The target is the copper chaperone PCu(A)C, with this sequence: MKISHCTFLFLLSVFFMGANAHAEHNCARDAFAFASLKGVAHGAAFMTLHNPTKHEWNITKVTSDRAARTELHDHEHNAQGVMRMVHLKQLTIPAGASVSLAPSGKHVMLFDVKTPLVAGESFTVVFSDNNHIVCTVPITVRDR

The starting binder is a nanobody, numbered sequentially along its chain: EVQLVESGGGLVQAGGSLRLSCVASGIILGGMILAWYRQPPGNERDWVATIYGEKTTYADSVKGRFTVSRDNAKNTLYLQMNSLEPEDTATYYCWDLYDDIWGQGTLVTVSS

Structure prediction before any mutation:
């Protein structure tokens, strides 16, 4: 009878899925970073973030063990169409919505990466709403 | 829309100096990670210097001779090259990590 609810909430709801590998929805797709160029100890990561939950995300922190500091950044345009890079203090993703982090748009900055990023490696970026982790993303490093 | 344009290259005698400029349009350079690379004739592009904020780093071959700087009011990245040697002959490029954009390059020829 333990079935009736747990995952079965299938019958009724999705919230007590039976511990499955994939009852859970991916919170990110197409996640990558470019391999490091010689002489530059910084990098950027890109992905599409998806909020599969019924609650809004207010992401205020991004971290990675691969870099000394990690930040969300975006381009702002002024009235003349000139772009400026800005540090995003918060990224809001409504329930069920997706946000693109792409070159020349919103992205994850990696400052002072601990070892150069080499194509084929993988590392992790973690997004948090205050102190609560909402998404952990494996990043694949690829050539430019 | 975003462009980087290098200038200031030319022919110079060994021991001389040049200042290269990289002017940006479509984006403000302040706060960006910027670098100079160079490509000697027949060779691969190689790193020269990087600037981010007040932090600068240099390839060993140019330390003490080259200085990278930024003038935010002019939206321009500079490379001051002193005590030039024939092995400094190359096309010099500026690069913007954020947009992964290169300029078209400016040629420096150092005669012996």
């Amino acid at each position: 009878m333990k079935i009736s609810h747990c995952t079965f909430l299938f019958l009724l709801s999705v919230f007590f899925m039976g511990a499955n590998a994939h009852a859970e929805h991916n919170c990110a797709r197409d996640a990558f970073a470019f391999a490091s160029l010689k002489g530059v100890a910084h990098g950027a990561a890109f992905m599409t973030l998806h909020n599969p939950t019924k609650h809004e995300w207010n992401i205020t922190k991004v971290t990675s063990d691969r870099a000394a500091r990690t930040e969300l950044h975006d381009h702002e345009h002024n009235a003349q169409g000139v772009m400026r890079m800005v540090h995003l203090k918060q990224l809001t993703i409504p329930a069920g919505a997706s946000v693109s982090l792409a070159p020349s748009g919103k992205h994850v900055m990696l400052f002072d990466v601990k070892t150069p990023l080499v194509a084929g490696e993988s590392f992790t970026v973690v997004f948090s709403d205050n102190n609560h982790i909402v998404c952990t993303v494996p990043i694949t490093v690829r050539d430019r | 829309e975003v462009q980087l344009v290098e200038s200031g290259g030319g022919l110079v005698q060994a021991g001389g100096s040049l200042r290269l400029s990289c002017v940006a349009s479509g984006i403000i350079l302040g706060g960006m990670i910027l670098a100079w690379y160079r490509q000697p004739p027949g060779n691969e592009r190689d790193w020269v210097a990087t600037i981010y904020g007040e932090k600068t780093t240099y390839a060993d071959s140019v330390k003490g001779r080259f200085t990278v700087s930024r003038d935010n009011a002019k939206n321009t990245l500079y490379l001051q090259m002193n005590s030039l040697e024939p092995e400094d002959t190359a096309t010099y490029y500026c690069w913007d990590l954020y947009d992964d954009i290169w300029g078209q390059g400016t040629l420096v020829t150092v005669s012996s």

All structures and effects on binding here are computational predictions, and none has been measured experimentally.

Round 1 tries I27R/Y52I, which in this model appears to leave the binder far worse at binding the target. In the starting template, Ile27 of CDR1 rests against target Met83, and Tyr52 of CDR2 against target Phe111. The variant cannot be placed reliably, so there are no new contacts to show which substitution does the harm.

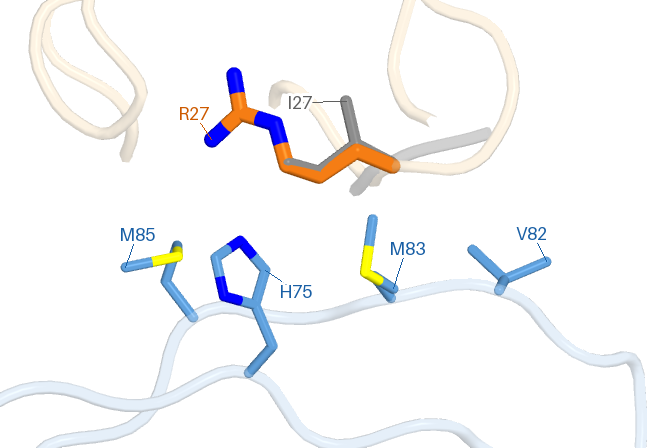
I27R beside target Val82 and Met83, with the old side chain gray, the new one orange and target residues blue. Throughout, dashed lines are the polar contacts of just the one model drawn; a bond that most other predictions lack is treated as absent in the text.

In round 2, A35M/Y98T appears to be about neutral for predicted binding, and the template stays. The binder's Met35 reaches target Val40, which alanine only grazes, while Thr98 keeps tyrosine's contacts with target Met85, His107 and Met109 but loses His73. Gains and losses elsewhere in the interface may roughly cancel.

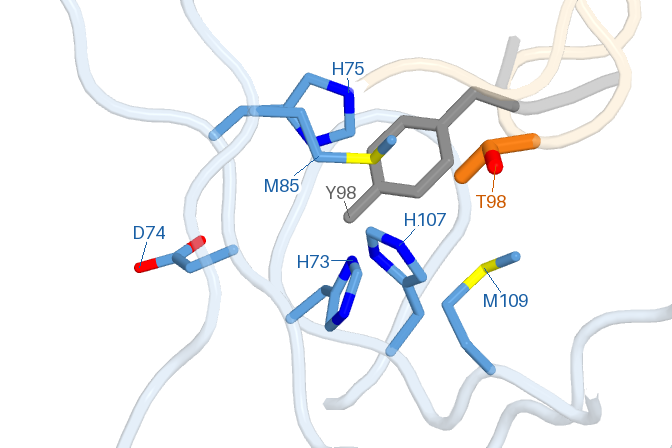
Y98T among target His73, Met85, His107 and Met109.

Adding I33L/D100W in round 3 is expected to make binding much weaker. The template's Ile33 lies against target His42 and Phe111, and its Asp100, in CDR3, forms a salt bridge with target Arg144. No dependable bound structure emerges, so the reshaped side chain and the missing charge are both suspects.

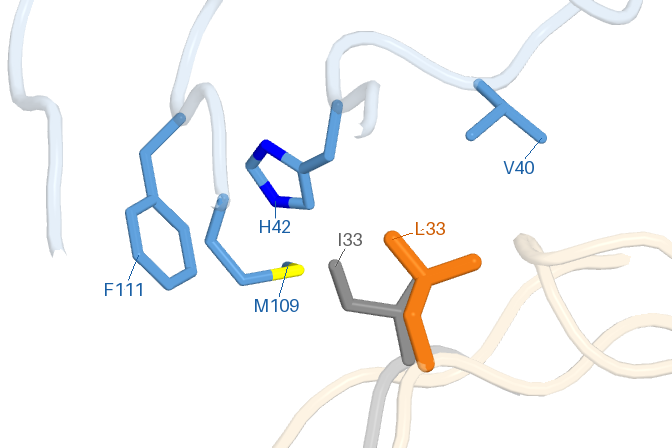
I33L near target Val40, His42, Met109 and Phe111.

Round 4 introduces I28L/M32R, and the modeled binder appears better at binding the target. Like isoleucine, the binder's Leu28 touches target Val82 and Arg84 and makes a backbone-to-backbone hydrogen bond with Met83. Its Arg32 brushes target His75, Met83 and Met85, where methionine has no steady partner, and its Tyr98 gains a hydrogen bond to the backbone of target Asp74. Either substitution could be responsible, and both enter the template.

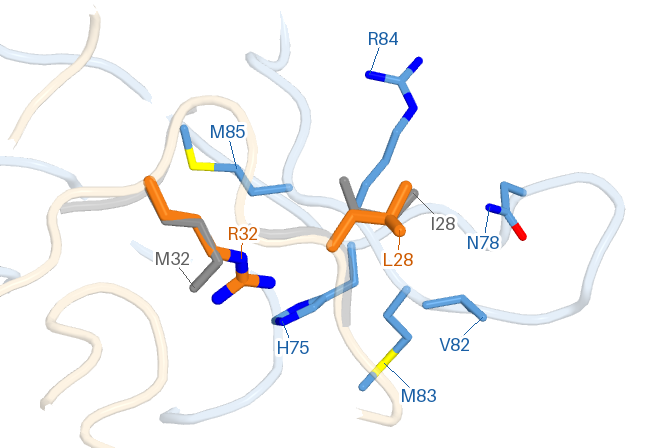
I28L/M32R beside target His75 and the stretch from Val82 to Met85.

Round 5's R32S/I33N appears to compromise predicted binding severely. The variant has no trustworthy placement, which leaves only inference. Polar asparagine probably suits the rings of target His42 and Phe111 less well than isoleucine, and serine lacks arginine's reach.

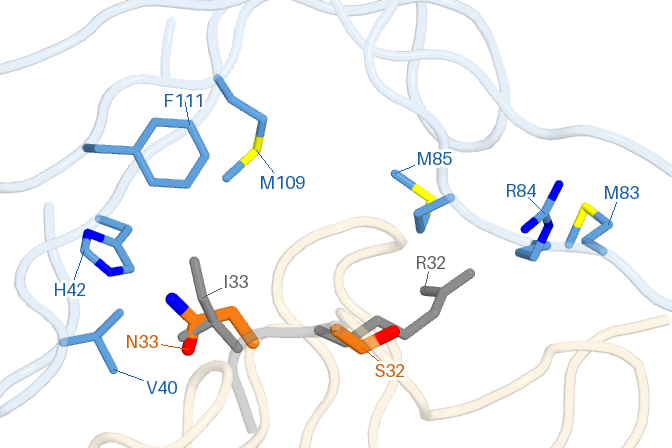
R32S/I33N near target His42, Met83, Met85 and Phe111.

D100W alone, in round 6, should make binding weaker according to the model. Tryptophan spreads over target Phe34, Leu37 and Arg144 but gives up the salt bridge to that arginine. The added surface apparently does not repay the lost charge pair.

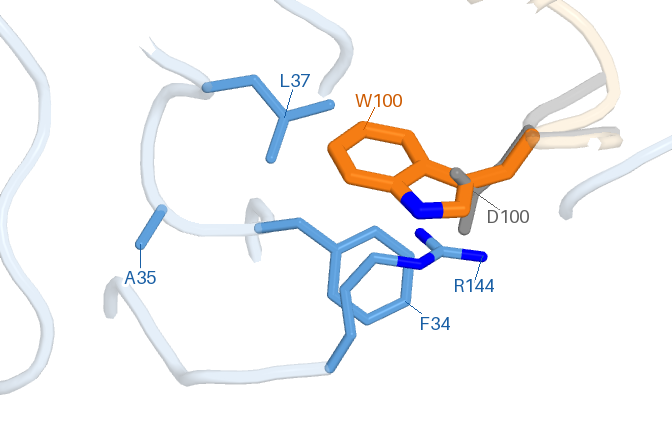
D100W beside target Phe34, Leu37 and Arg144.

With Y52H/T57A in round 7, the modeled binder appears worse at binding the target. The template's Tyr52 both touches target Phe111 and hydrogen-bonds to Arg69, whereas the shorter histidine keeps only Phe111. Binder Ala57 also loses threonine's faint contact with target Gly39. The missing hydrogen bond seems the likelier cause, though the pair does not isolate it.

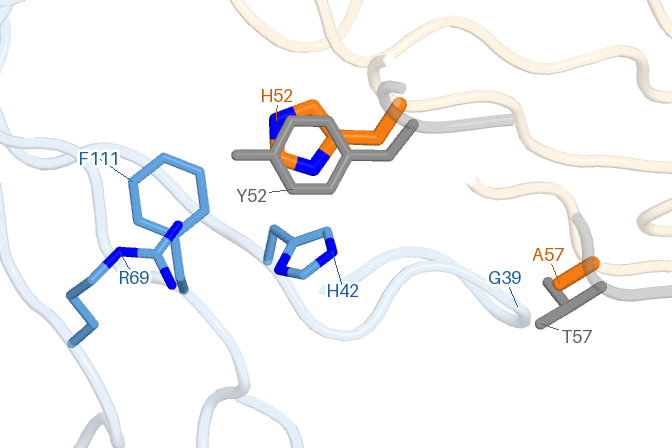
Y52H/T57A near target Gly39, His42, Arg69 and Phe111.

In round 8, Y52D/L97Q appears to reduce predicted binding. The binder's Asp52 trades target Arg69 and Phe111 for a hydrogen bond to His42, and its Gln97 only skims the patch around target His42 and Gly43 where leucine sits. Binder Ile33 also loses target Phe111. Polar side chains seem to be poor replacements for this packing.

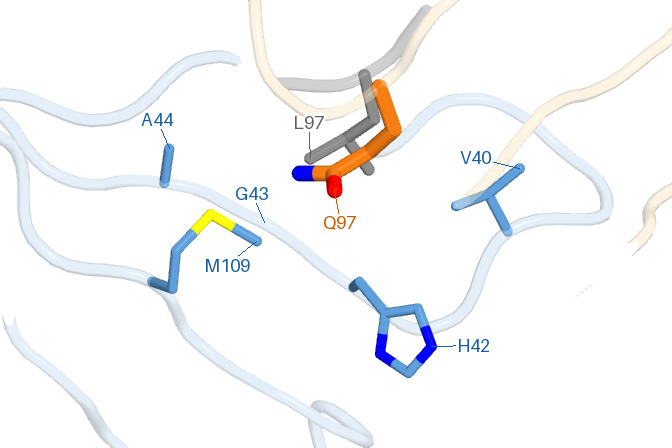
L97Q beside target Val40, His42, Gly43, Ala44 and Met109.

Adding G26V/I27M in round 9 is predicted to make binding much weaker. The template holds the backbone of target Met83 through backbone hydrogen bonds from Gly26 and Leu28. In the variant, a bond from Met27 replaces both, and Leu28 leaves target Val82 and Arg84. CDR1 seems to slip along the target strand, perhaps because valine cannot adopt glycine's backbone angles.

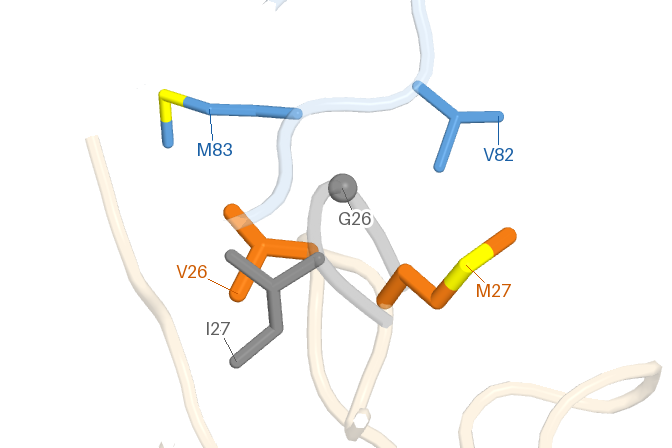
G26V/I27M alongside target Val82 and Met83.

Round 10 tests T50G/D100E, which in this model leaves the binder far worse at binding. Its Glu100 keeps the salt bridge with target Arg144 and adds contact with Phe34, while its Gly50 loses threonine's hydrogen bond to the backbone of target Gly39. That loss may explain the result, but the longer acid could contribute too.

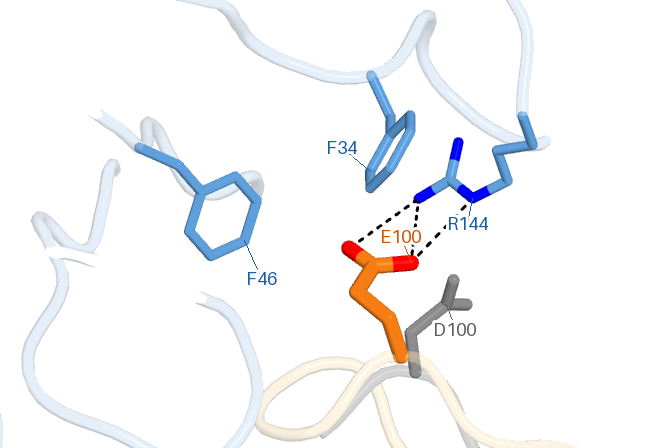
D100E near target Phe34, Phe46 and Arg144.

G26V/D99N, in round 11, appears to undermine predicted binding badly. Binder positions 26 and 28 again lose their backbone bonds to target Met83, this time with Ile27 unchanged, which points toward the valine. The binder's Asn99 also gives up aspartate's hydrogen bond to target His75 and merely grazes Pro103 and Ser104.

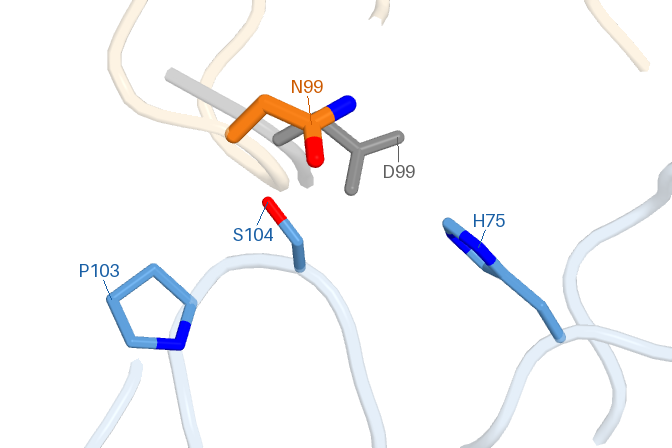
D99N beside target His75, Pro103 and Ser104.

In round 12, A35Y/D100Y is expected to weaken binding greatly. There is no reliable complex to inspect. Tyrosine at binder position 100 cannot form a salt bridge with target Arg144, and a ring at position 35 may be too bulky for the space near target Val40.

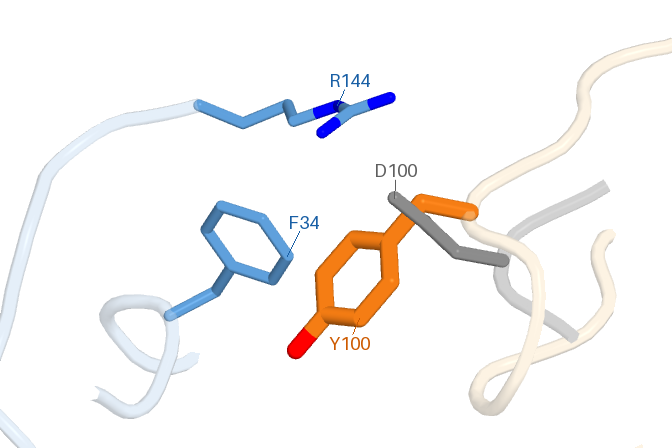
D100Y near target Phe34 and Arg144.

Round 13 makes the single substitution D100G, and the modeled binder appears far worse at binding. Glycine hardly reaches target Arg144, and its neighbors suffer too: binder Tyr98 loses target His73 and Asp74, and binder Asp99 loses target His75. This suggests that Asp100 helps position CDR3 as well as supplying a charge.

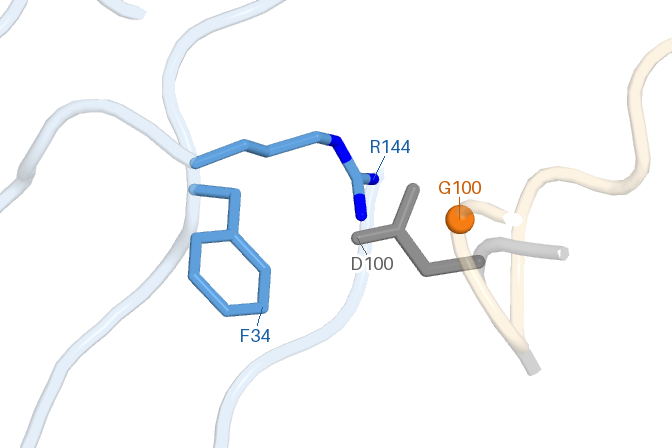
D100G beside target Phe34 and Arg144.

In round 14, G26V/Y52V appears to compromise predicted binding sharply. The binder's Val26 has no steady contact, so the bond from that position to target Met83 is gone again. Its Val52 only brushes target His42, abandoning Arg69 and Phe111, and its Ile33 and Thr50 lose target Phe111 and Gly39, respectively. Two separate parts of the interface seem to loosen at once.

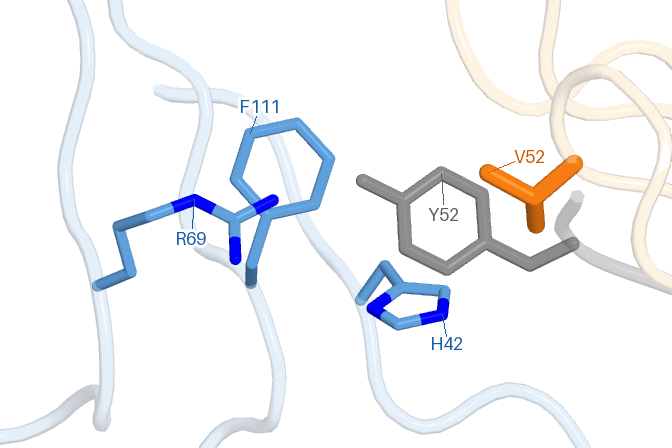
Y52V near target His42, Arg69 and Phe111.

Adding T50K/D99L in round 15 should make modeled binding little different, and the template stays. Binder Lys50 exchanges the bond to target Gly39 for packing against Val40 and His42 and a hydrogen bond to the latter. Binder Leu99 leaves target His75 for Pro103 and Ser104, while binder Arg32 takes up a bond to His75. These gains may offset the losses, which include Tyr52's bond to target Arg69.

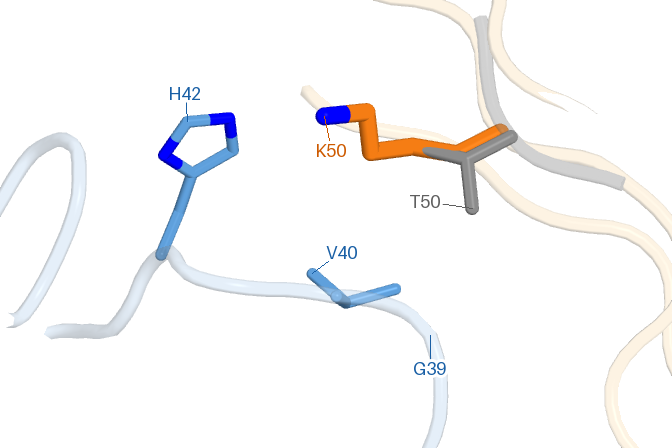
T50K beside target Gly39, Val40 and His42.

Round 16 brings G30E/D99F, which in this model appears to leave the binder better at binding. Its Phe99 lies against target His75, Met83 and Ser104, and its Arg32 supplies a hydrogen bond to His75 in aspartate's place. Binder Tyr98 shifts from target His73, Asp74 and Met109 toward Phe46 and Ala102. Position 30 has no steady contact before or after, so the new ring is the likelier, though unproven, source of the gain. Both substitutions join the template.

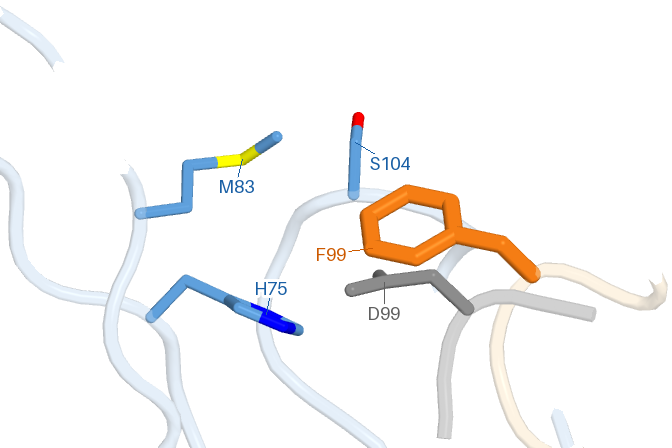
D99F among target His75, Met83 and Ser104.

In round 17, Y98I appears to boost predicted binding, and it is kept. Tyrosine makes wide-ranging contacts, including hydrogen bonds to target His107 and the backbone of Ala102, Ser104 and Gly105. Isoleucine simply nestles against target Pro103, His107 and Met109, while binder Phe99 gains Pro103. The contacts alone do not explain the improvement, though a compact nonpolar side chain may fit more easily beside Phe99.

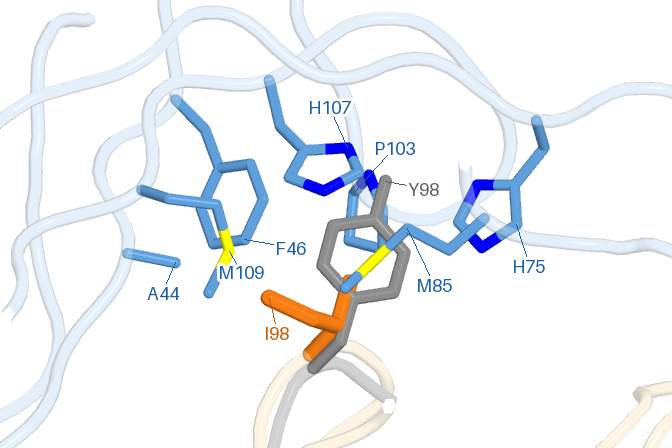
Y98I among target Phe46, Pro103, His107 and Met109.

The best design carries I28L/G30E/M32R/Y98I/D99F, has a confidently modeled interface and is predicted to bind far better than the start: EVQLVESGGGLVQAGGSLRLSCVASGILLEGRILAWYRQPPGNERDWVATIYGEKTTYADSVKGRFTVSRDNAKNTLYLQMNSLEPEDTATYYCWDLIFDIWGQGTLVTVSS

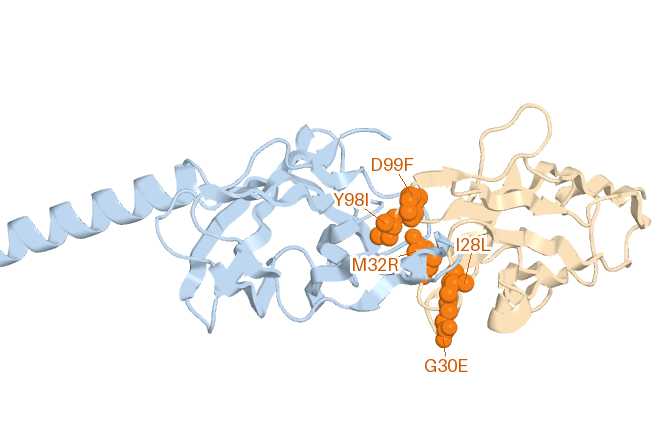
The whole final complex, with the target pale blue, the binder pale orange and side chains that differ from the start as orange spheres.

The predictions favor a binder whose CDR1 pairs backbone to backbone with target Met83, using glycine at 26 and nonpolar side chains at 27 and 28. Binder Ile33, Tyr52 and Leu97 cover the surface around target His42 and Phe111, with the tyrosine also reaching Arg69. In CDR3, the favored combination is isoleucine at 98, an aromatic ring at 99 and aspartate at 100 for target Arg144, while CDR1's Arg32 bonds to target His75. The target loop from Leu37 to Val40 is held by binder Thr50 and by Tyr37, Asp46, Trp47, Trp95 and Trp102, five residues that no round varies.

The predictions most clearly disfavor removing the charge at binder position 100. On the evidence of paired substitutions, they also argue against valine at 26, glycine at 50, replacing Ile33 and shrinking Tyr52. Extra contacts alone are a poor guide: the favored designs adjust packing while keeping the backbone pairing and the salt bridges intact.